Changing a minibinder against precorrin-2 dehydrogenase

The binder, a 76-residue miniprotein, covers an exposed strand of the target, along with neighbouring loops and parts of nearby helices. The target is precorrin-2 dehydrogenase from Pseudomonadota, possibly just one domain of it. Nothing here is measured: every structure and every effect on binding is a model's prediction.

Target sequence: MDHLPIFCQLRDRDCLIVGGGDVAERKARLLLEAGARLTVNALTFIPQFTVWANEGMLTLVEGPFDETLLDSCWLAIAGRSQPLTTIPSGDRSH

Starting binder: SNPNRVIVREKPDGLQLILYTDDDVTVGLDAERRELTIDFPEASDREVEVTLPNGERVILRGDQAGARTIPIPPAQ

In silico complex, binder last:
């Protein structure tokens, strides 16, 4: 039994993964098995992502992190080392 | 260092969860009770940094296995 790192019902929930490597692939597989509606945003993708996209299993967004993708998702997951834009803390503006 | 990070944001249609993690740390969200649970499967030197909707940051250390539940205050 595979467990996601989430205690939530993910079926038909809009989820975002940021990253296109082996770690992202492992997370994407778990989210797809849970029935999530998955978008994956990365600069580049390992071949498995292309296979999934060609089969209609998920949506790929090629490019640097696009923060507007957060507007349409309930859950977003990224690897610790992913170069994401800073999430505002709310204590400063620059 | 790059700790595991969990960001909880308040959106008009509910809470949003953003995870930055490569690890086996399990995260649960109870939207009705407004509680976040972080479960460490085993004792380790792992940390999880949680950013809450009000901007508060909480550091949970996995030096003992088990679940940690923290409240999610509303955004300021």
């Amino acid at each position: 039994m595979d467990h996601l790192p989430i205690f939530c019902q993910l079926r038909d929930r809009d989820c975002l993964i940021v990253g296109g490597g082996d770690v992202a692939e492992r997370k994407a597989r778990l989210l797809l098995e849970a029935g999530a509606r998955l978008t994956v945003n990365a600069l580049t993708f390992i071949p498995q992502f292309t296979v999934w996209a060609n089969e209609g299993m998920l949506t790929l967004v090629e490019g640097p992190f696009d923060e507007t993708l957060l507007d349409s998702c309930w859950l977003a997951i990224a690897g610790r080392s992913q170069p994401l834009t800073t999430i505002p803390s709310g204590d400063r503006s620059h | 260092s790059n700790p595991n990070r969990v960001i909880v944001r308040e959106k008009p249609d509910g809470l949003q969860l953003i995870l930055y993690t490569d690890d086996d740390v399990t995260v649960g969200l109870d939207a009705e009770r407004r509680e976040l649970t972080i479960d460490f499967p085993e004792a380790s030197d792992r940390e999880v940094e949680v950013t809450l909707p009000n901007g508060e940051r909480v550091i949970l250390r996995g030096d003992q296995a088990g679940a940690r539940t923290i409240p999610i205050p509303p955004a300021q």

At the outset, the binder's second strand pairs with target residues Trp74 to Ala78 through backbone hydrogen bonds, while binder loops reach target Arg80. Each mutant changes the binder and is compared with the best design so far.

Mutant 1. The predicted binding call for p.Leu19Val with p.Asp22Val is a loss. On the binder's second strand, Val19 keeps the backbone pairing but no longer reaches target Leu75 and Ile77. In the following loop, Val22 gives up aspartate's salt bridge and hydrogen bond to target Arg80, and the binder repositions. Either loss could be responsible, and the starting design stays.

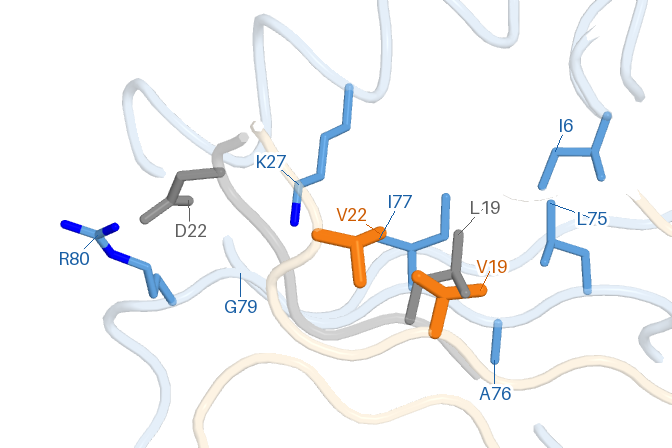
Changes p.Leu19Val and p.Asp22Val near target Leu75, Ile77 and Arg80, with old side chains gray, new ones orange and target residues blue. In every panel, a dashed line is a polar contact in that particular model; the text counts only contacts that most of the models share.

Mutant 2. Against the starting design, p.Leu17Phe with p.Arg46Glu likely wins on binding by a large margin. Binder strand residue 17 trades target Leu75 for Trp74, plausibly a good aromatic partner. Loop residue 46, previously unengaged, becomes negative and forms a salt bridge with target Arg80. Elsewhere, binder Asp23 gains target Arg26, and binder Leu29 meets target Leu75. Both changes are carried forward.

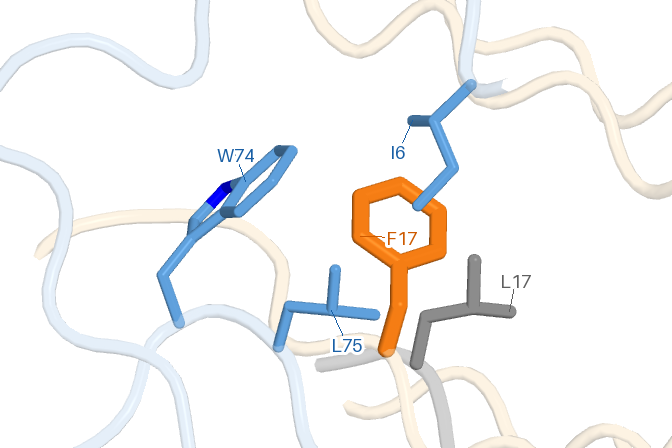
Change p.Leu17Phe beside target Ile6, Trp74 and Leu75.

Mutant 3. The modelled outcome of p.Phe17Ile with p.Val25Ile is a less stable complex. Binder Ile17 keeps the backbone bonds but leaves target Trp74 for Leu75, which binder Leu29 no longer contacts. Loop position 25 is unengaged with either side chain, so the missing ring is the likelier cause.

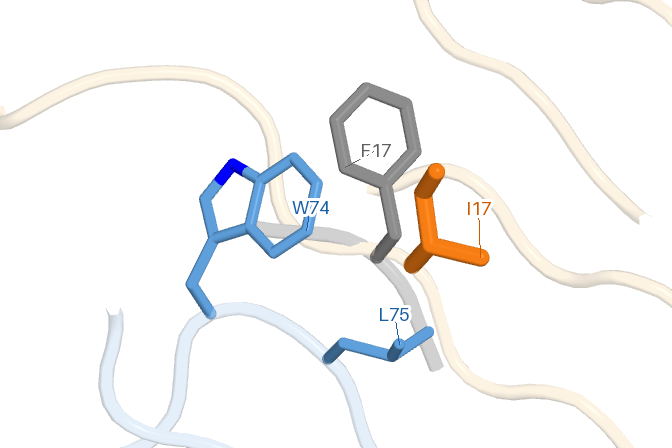
Change p.Phe17Ile beside target Trp74 and Leu75.

Mutant 4. When p.Asn2Leu and p.Glu46Lys are introduced, predicted binding is weakened. Near the binder's N-terminus, Leu2 rests against target Arg80 but cannot make asparagine's side-chain hydrogen bond. Binder Lys46 and Asp24 lack the earlier salt bridges to that arginine, and binder Thr21 unpairs from target Ala78. The cost cannot be assigned to one change.

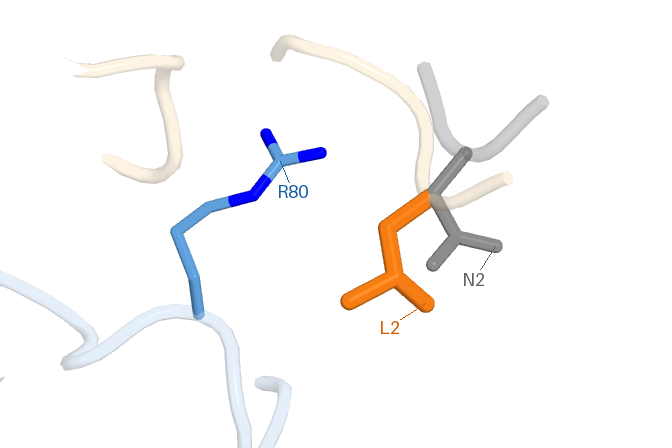
Change p.Asn2Leu at target Arg80, with the old binder laid onto the new pose.

Mutant 5. The predicted binding call for p.Thr21Phe with p.Asp24Asn is essentially no change. In the binder loop, Phe21 keeps its backbone bonds and adds contact with target Lys27 and Ile77, while neutral Asn24 loses a salt bridge to target Arg80. The effects may cancel, or both may be small. Neither change is kept.

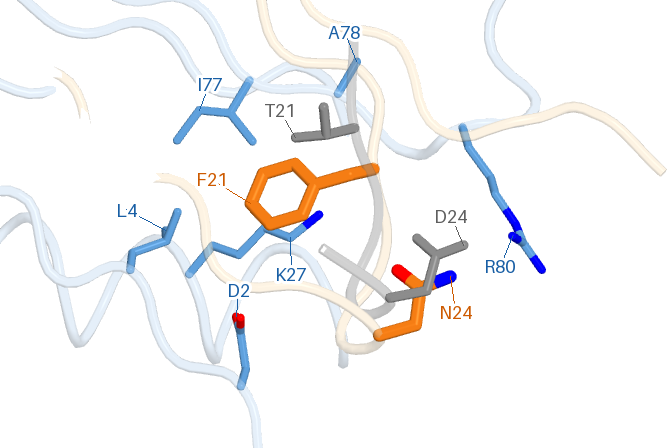
Changes p.Thr21Phe and p.Asp24Asn near target Lys27, Ile77 and Arg80.

Mutant 6. Against the best design so far, p.Val25Ile with p.Glu46Arg likely ties on binding. Binder Ile25 only grazes target Pro5. Arg46 loses the salt bridge to target Arg80, where binder Asp23 takes over from Asp24. Glu46 thus seems dispensable, which suggests, without proving, that Phe17 matters more in mutant 2. Neither change is kept.

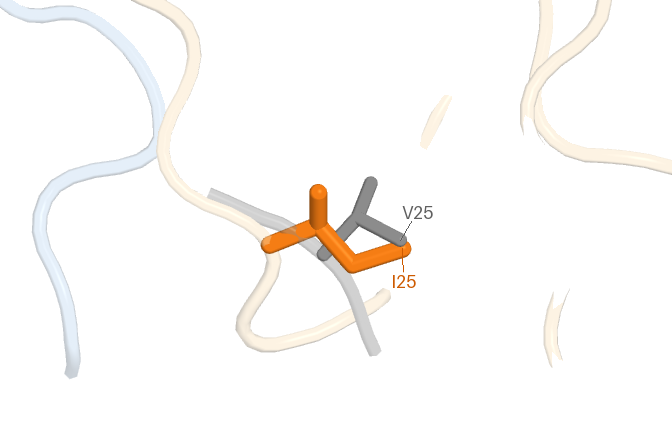
Change p.Val25Ile, with no target residue close enough to draw.

Mutant 7. The computed outcome of p.Phe17Leu with p.Gly28Phe is a destabilized complex. Binder Leu17 lies against target Ile6 and Leu75 instead of Trp74. On the binder's third strand, Phe28 reaches target Pro5, where glycine only brushed target Phe7. Losing the ring at 17 again accompanies a setback, though the bulk at 28 may contribute.

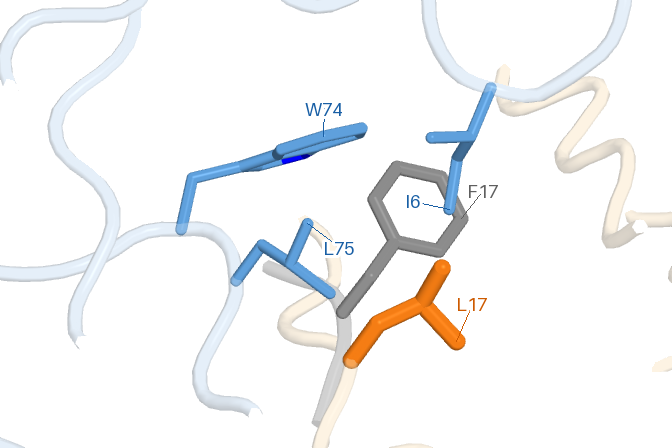
Change p.Phe17Leu among target Ile6, Trp74 and Leu75.

Mutant 8. With p.Leu15Asn and p.Asp23Leu introduced, binding is expected to weaken. Binder strand residue 15 keeps its backbone bond to target Trp74. In the loop, Leu23 exchanges a salt bridge with target Arg26 for a backbone bond to target Lys27. Binder Leu19 and Leu29 also lose target Leu75, so both charge pairing and hydrophobic packing may suffer.

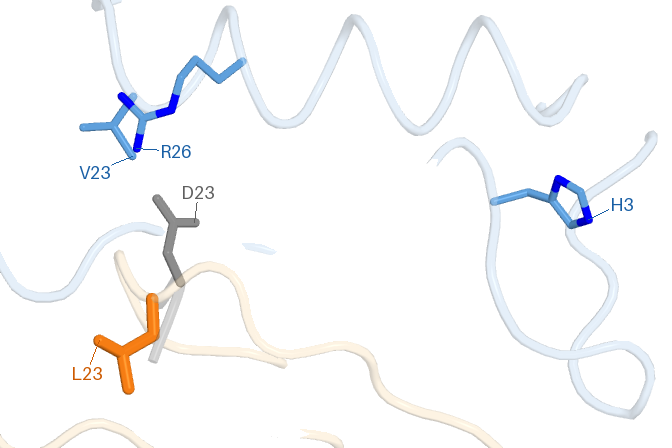
Change p.Asp23Leu near target His3, Val23 and Arg26.

Mutant 9. The predicted binding call for p.Ile18Met with p.Asp22Phe is a loss. Binder Ile18, on the pairing strand, sits against target Leu70 and Ala76, which flexible methionine only skims. Phe22 abandons target Gly79 and Arg80, and binder Asp24 and Glu46 lose their salt bridges too. The acidic cluster around that arginine may depend on Asp22.

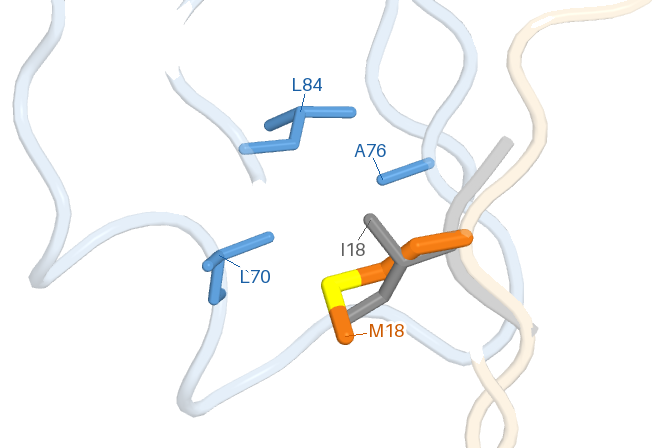
Change p.Ile18Met near target Leu70, Ala76 and Leu84.

Mutant 10. Against the best design so far, p.Asp24Glu with p.Asp30Asn likely ties on binding. The longer acid at binder position 24 preserves the salt bridge to target Arg80, and position 30, on the third strand, remains unengaged. With the interface chemistry conserved, a tie makes sense. Neither change is kept.

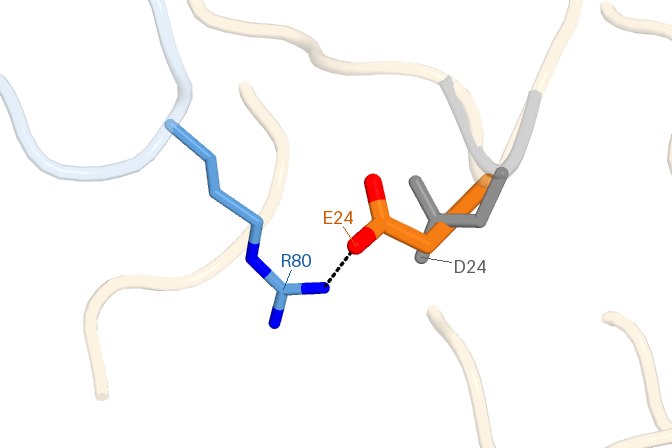
Change p.Asp24Glu at target Arg80, with the old binder laid onto the new pose.

Mutant 11. The modelled outcome of p.Pro3Leu with p.Thr26Gln is a complex of about the same stability. Binder loop residue 3 has only glancing contact with target Arg80 either way, while third-strand residue 26 swaps target Pro5 for Leu4. These peripheral sites appear tolerant, and neither change is kept.

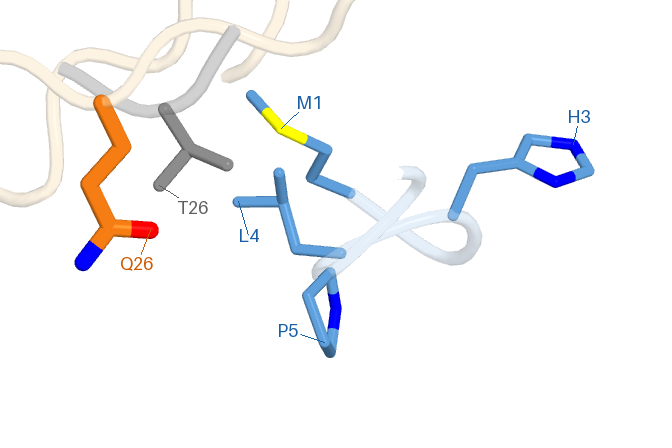
Change p.Thr26Gln near target His3, Leu4 and Pro5.

Mutant 12. When p.Ile18Gly and p.Glu46Lys are introduced, predicted binding is greatly weakened. Binder Gly18 has no side chain to cover target Leu70 and Ala76, and Lys46 loses the bridge to target Arg80. The binder moves, pairing with target Phe7 while loosening at Ala78. Since arginine at 46 is tolerated, glycine, a poor strand former, is the stronger suspect.

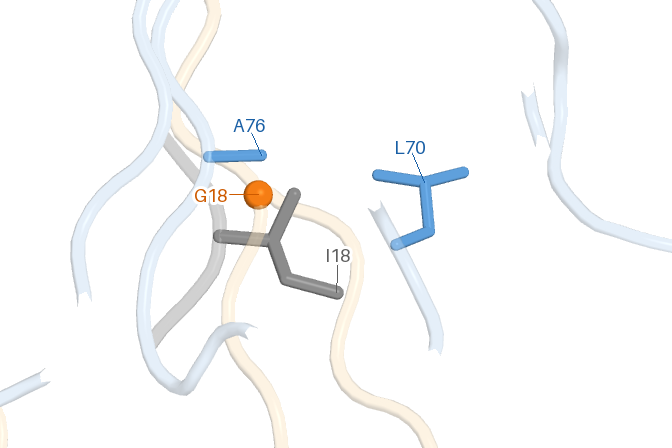
Change p.Ile18Gly beside target Leu70 and Ala76.

Mutant 13. The predicted binding call for p.Asn2Ser with p.Leu19Gln is a large loss. Binder Ser2 lacks asparagine's side-chain bond to target Arg80. Gln19 retains both the strand pairing and contact with target Leu75, so the contacts hardly explain the size of the drop. Placing a polar amide against a hydrophobic surface may be costly.

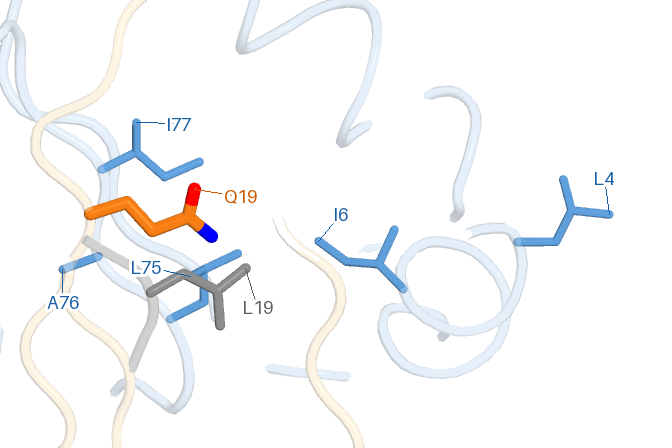
Change p.Leu19Gln among target Ile6, Leu75 and Ile77.

Mutant 14. Against the best design so far, p.Tyr20Gln with p.Thr21Ile likely wins on binding. At the end of the binder's second strand, Tyr20 lies on target Ala78, whereas Gln20 meets target Pro83 and hydrogen-bonds to the Leu84 backbone. Ile21 stays paired with target Ala78 but drops a backbone bond to Lys27. Glutamine's bond may anchor the target loop, though neither change is tested alone. Both are carried forward.

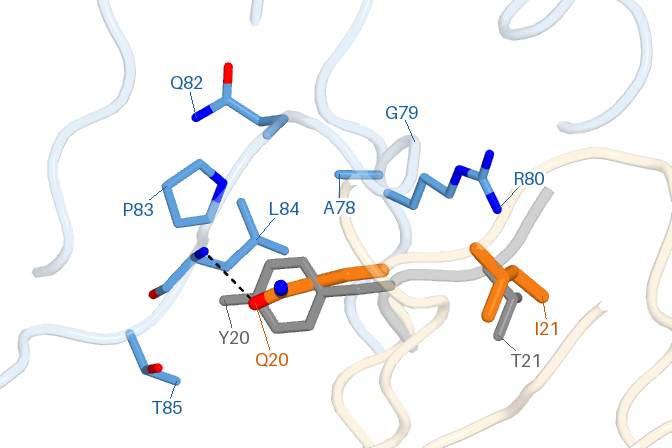
Changes p.Tyr20Gln and p.Thr21Ile near target Ala78, Pro83 and Leu84.

Mutant 15. The computed outcome of p.Asn4Trp with p.Ala31Phe is a less stable complex. Both original residues make only faint contact. Now Trp4, on the binder's first strand, leans on target Arg80, and loop residue Phe31 reaches target Cys8, Arg13 and Trp74. However, binder Phe17 and Leu29 lose Trp74, and Asp22 fits less closely against Arg80. The new rings may displace better contacts.

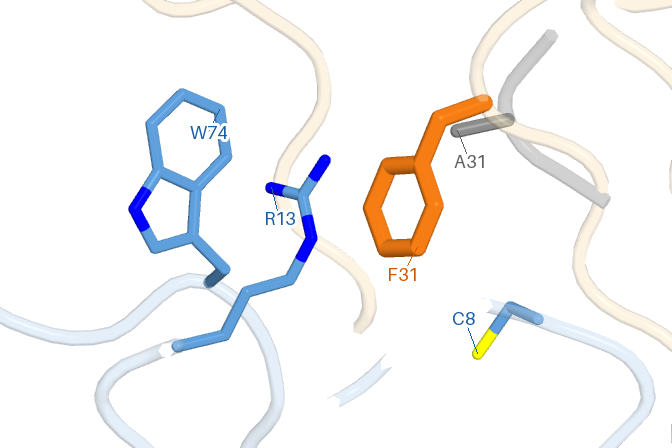
Change p.Ala31Phe near target Cys8, Arg13 and Trp74.

Mutant 16. With p.Phe17Leu and p.Ile18Phe introduced, binding is expected to weaken greatly. Binder Leu17 again leaves target Trp74 for Leu75. Phe18 extends isoleucine's contact with target Leu84 to Leu70 and Ala76, but the binder is displaced and its Leu29 also loses Trp74. A ring on this face of the strand apparently cannot replace one on the other.

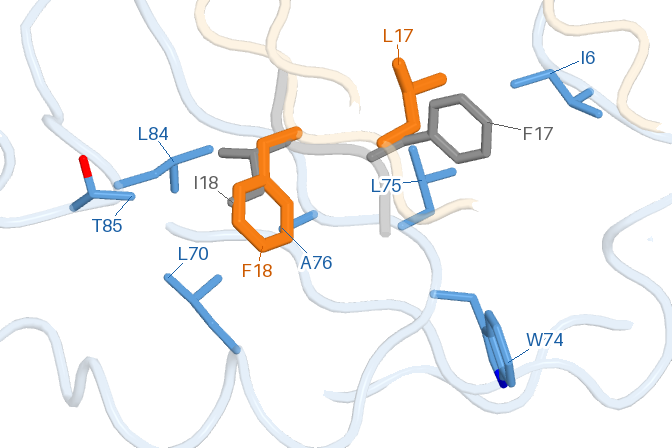
Changes p.Ile18Phe and p.Phe17Leu near target Leu70, Trp74 and Leu84.

Mutant 17. The predicted binding call for p.Ile21Val with p.Leu29Lys is a loss. Binder Val21 stays paired with target Ala78 and regains the bond to Lys27. On the third strand, Lys29 forfeits leucine's contacts with target Trp74 and Leu75. A charge probably suits this hydrophobic patch poorly, although valine may share the blame.

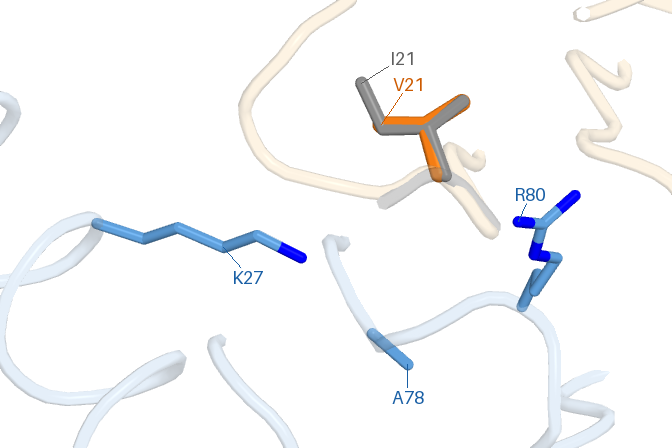
Change p.Ile21Val near target Lys27, Ala78 and Arg80.

Mutant 18. Against the best design so far, p.Asp22Tyr with p.Thr37Met likely loses on binding. Binder Tyr22 still touches target Arg80, but without the salt bridge or hydrogen bond. The binder settles differently, losing bonds to target Ala78 and Leu84. Position 37, on the fourth strand, stays off the interface, which points to the missing aspartate.

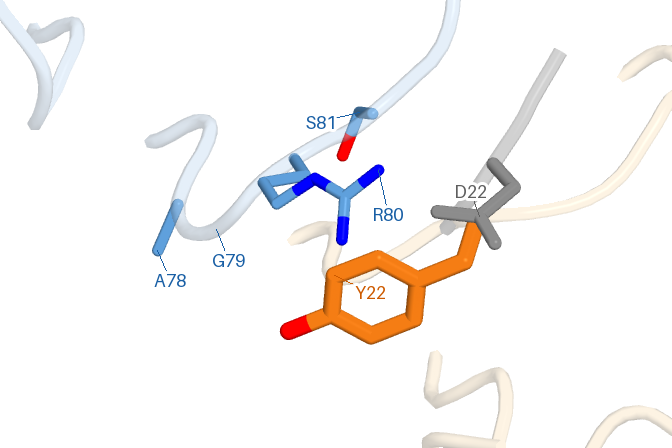
Change p.Asp22Tyr near target Gly79 and Arg80, with the old binder laid onto the new pose.

Mutant 19. The modelled outcome of p.Gln20Phe with p.Ile21Val is a destabilized complex. Binder Phe20 contacts target Ala78, Gln82 and Leu84 but cannot make glutamine's hydrogen bond, and the binder shifts. Val21 again adds a bond to target Lys27. This fits a polar role for position 20, though valine is common to this loss and that of mutant 17.

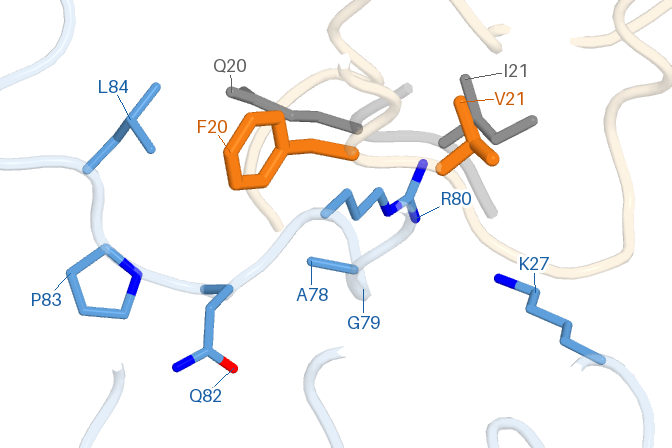
Changes p.Gln20Phe and p.Ile21Val near target Lys27, Ala78 and Leu84.

The best design overall is mutant 14, carrying p.Leu17Phe, p.Tyr20Gln, p.Thr21Ile and p.Arg46Glu. Its interface is confidently modelled, and its predicted binding is far better than the starting design's.

Final binder: SNPNRVIVREKPDGLQFILQIDDDVTVGLDAERRELTIDFPEASDEEVEVTLPNGERVILRGDQAGARTIPIPPAQ

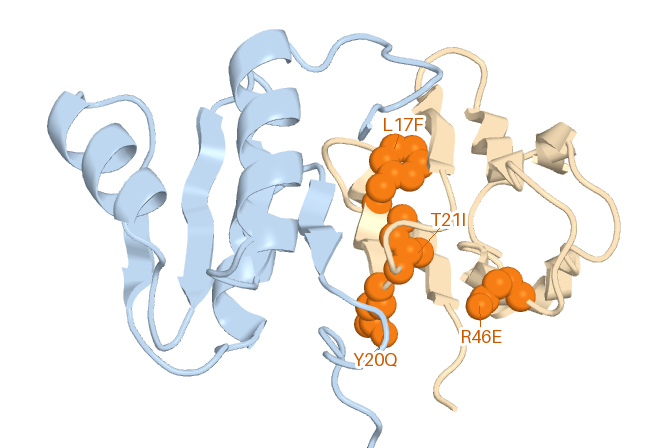
The whole final complex, with the target pale blue, the binder pale orange and side chains that differ from the start as orange spheres.

The predictions favor a binder strand paired with target Trp74 to Ala78, with the caution that every mutant combines changes. On one face, they favor aromatic Phe17 against target Trp74, with hydrophobic Leu19 and Leu29 covering target Leu75 and its neighbours. On the other, they favor branched Ile18 near target Leu84 and polar Gln20, alongside Ile21, bonding to the target's loop backbone. Among the binder's acids, Asp22 at target Arg80 appears most important, while Asp23, Asp24 and Glu46 seem more interchangeable.

The models argue against removing the ring at binder position 17, replacing isoleucine at 18, shortening 19, putting polar groups at 19 or 29, or exchanging Asp22 for a hydrophobic residue. They also discourage extra bulk that crowds established contacts at target Trp74 and Arg80.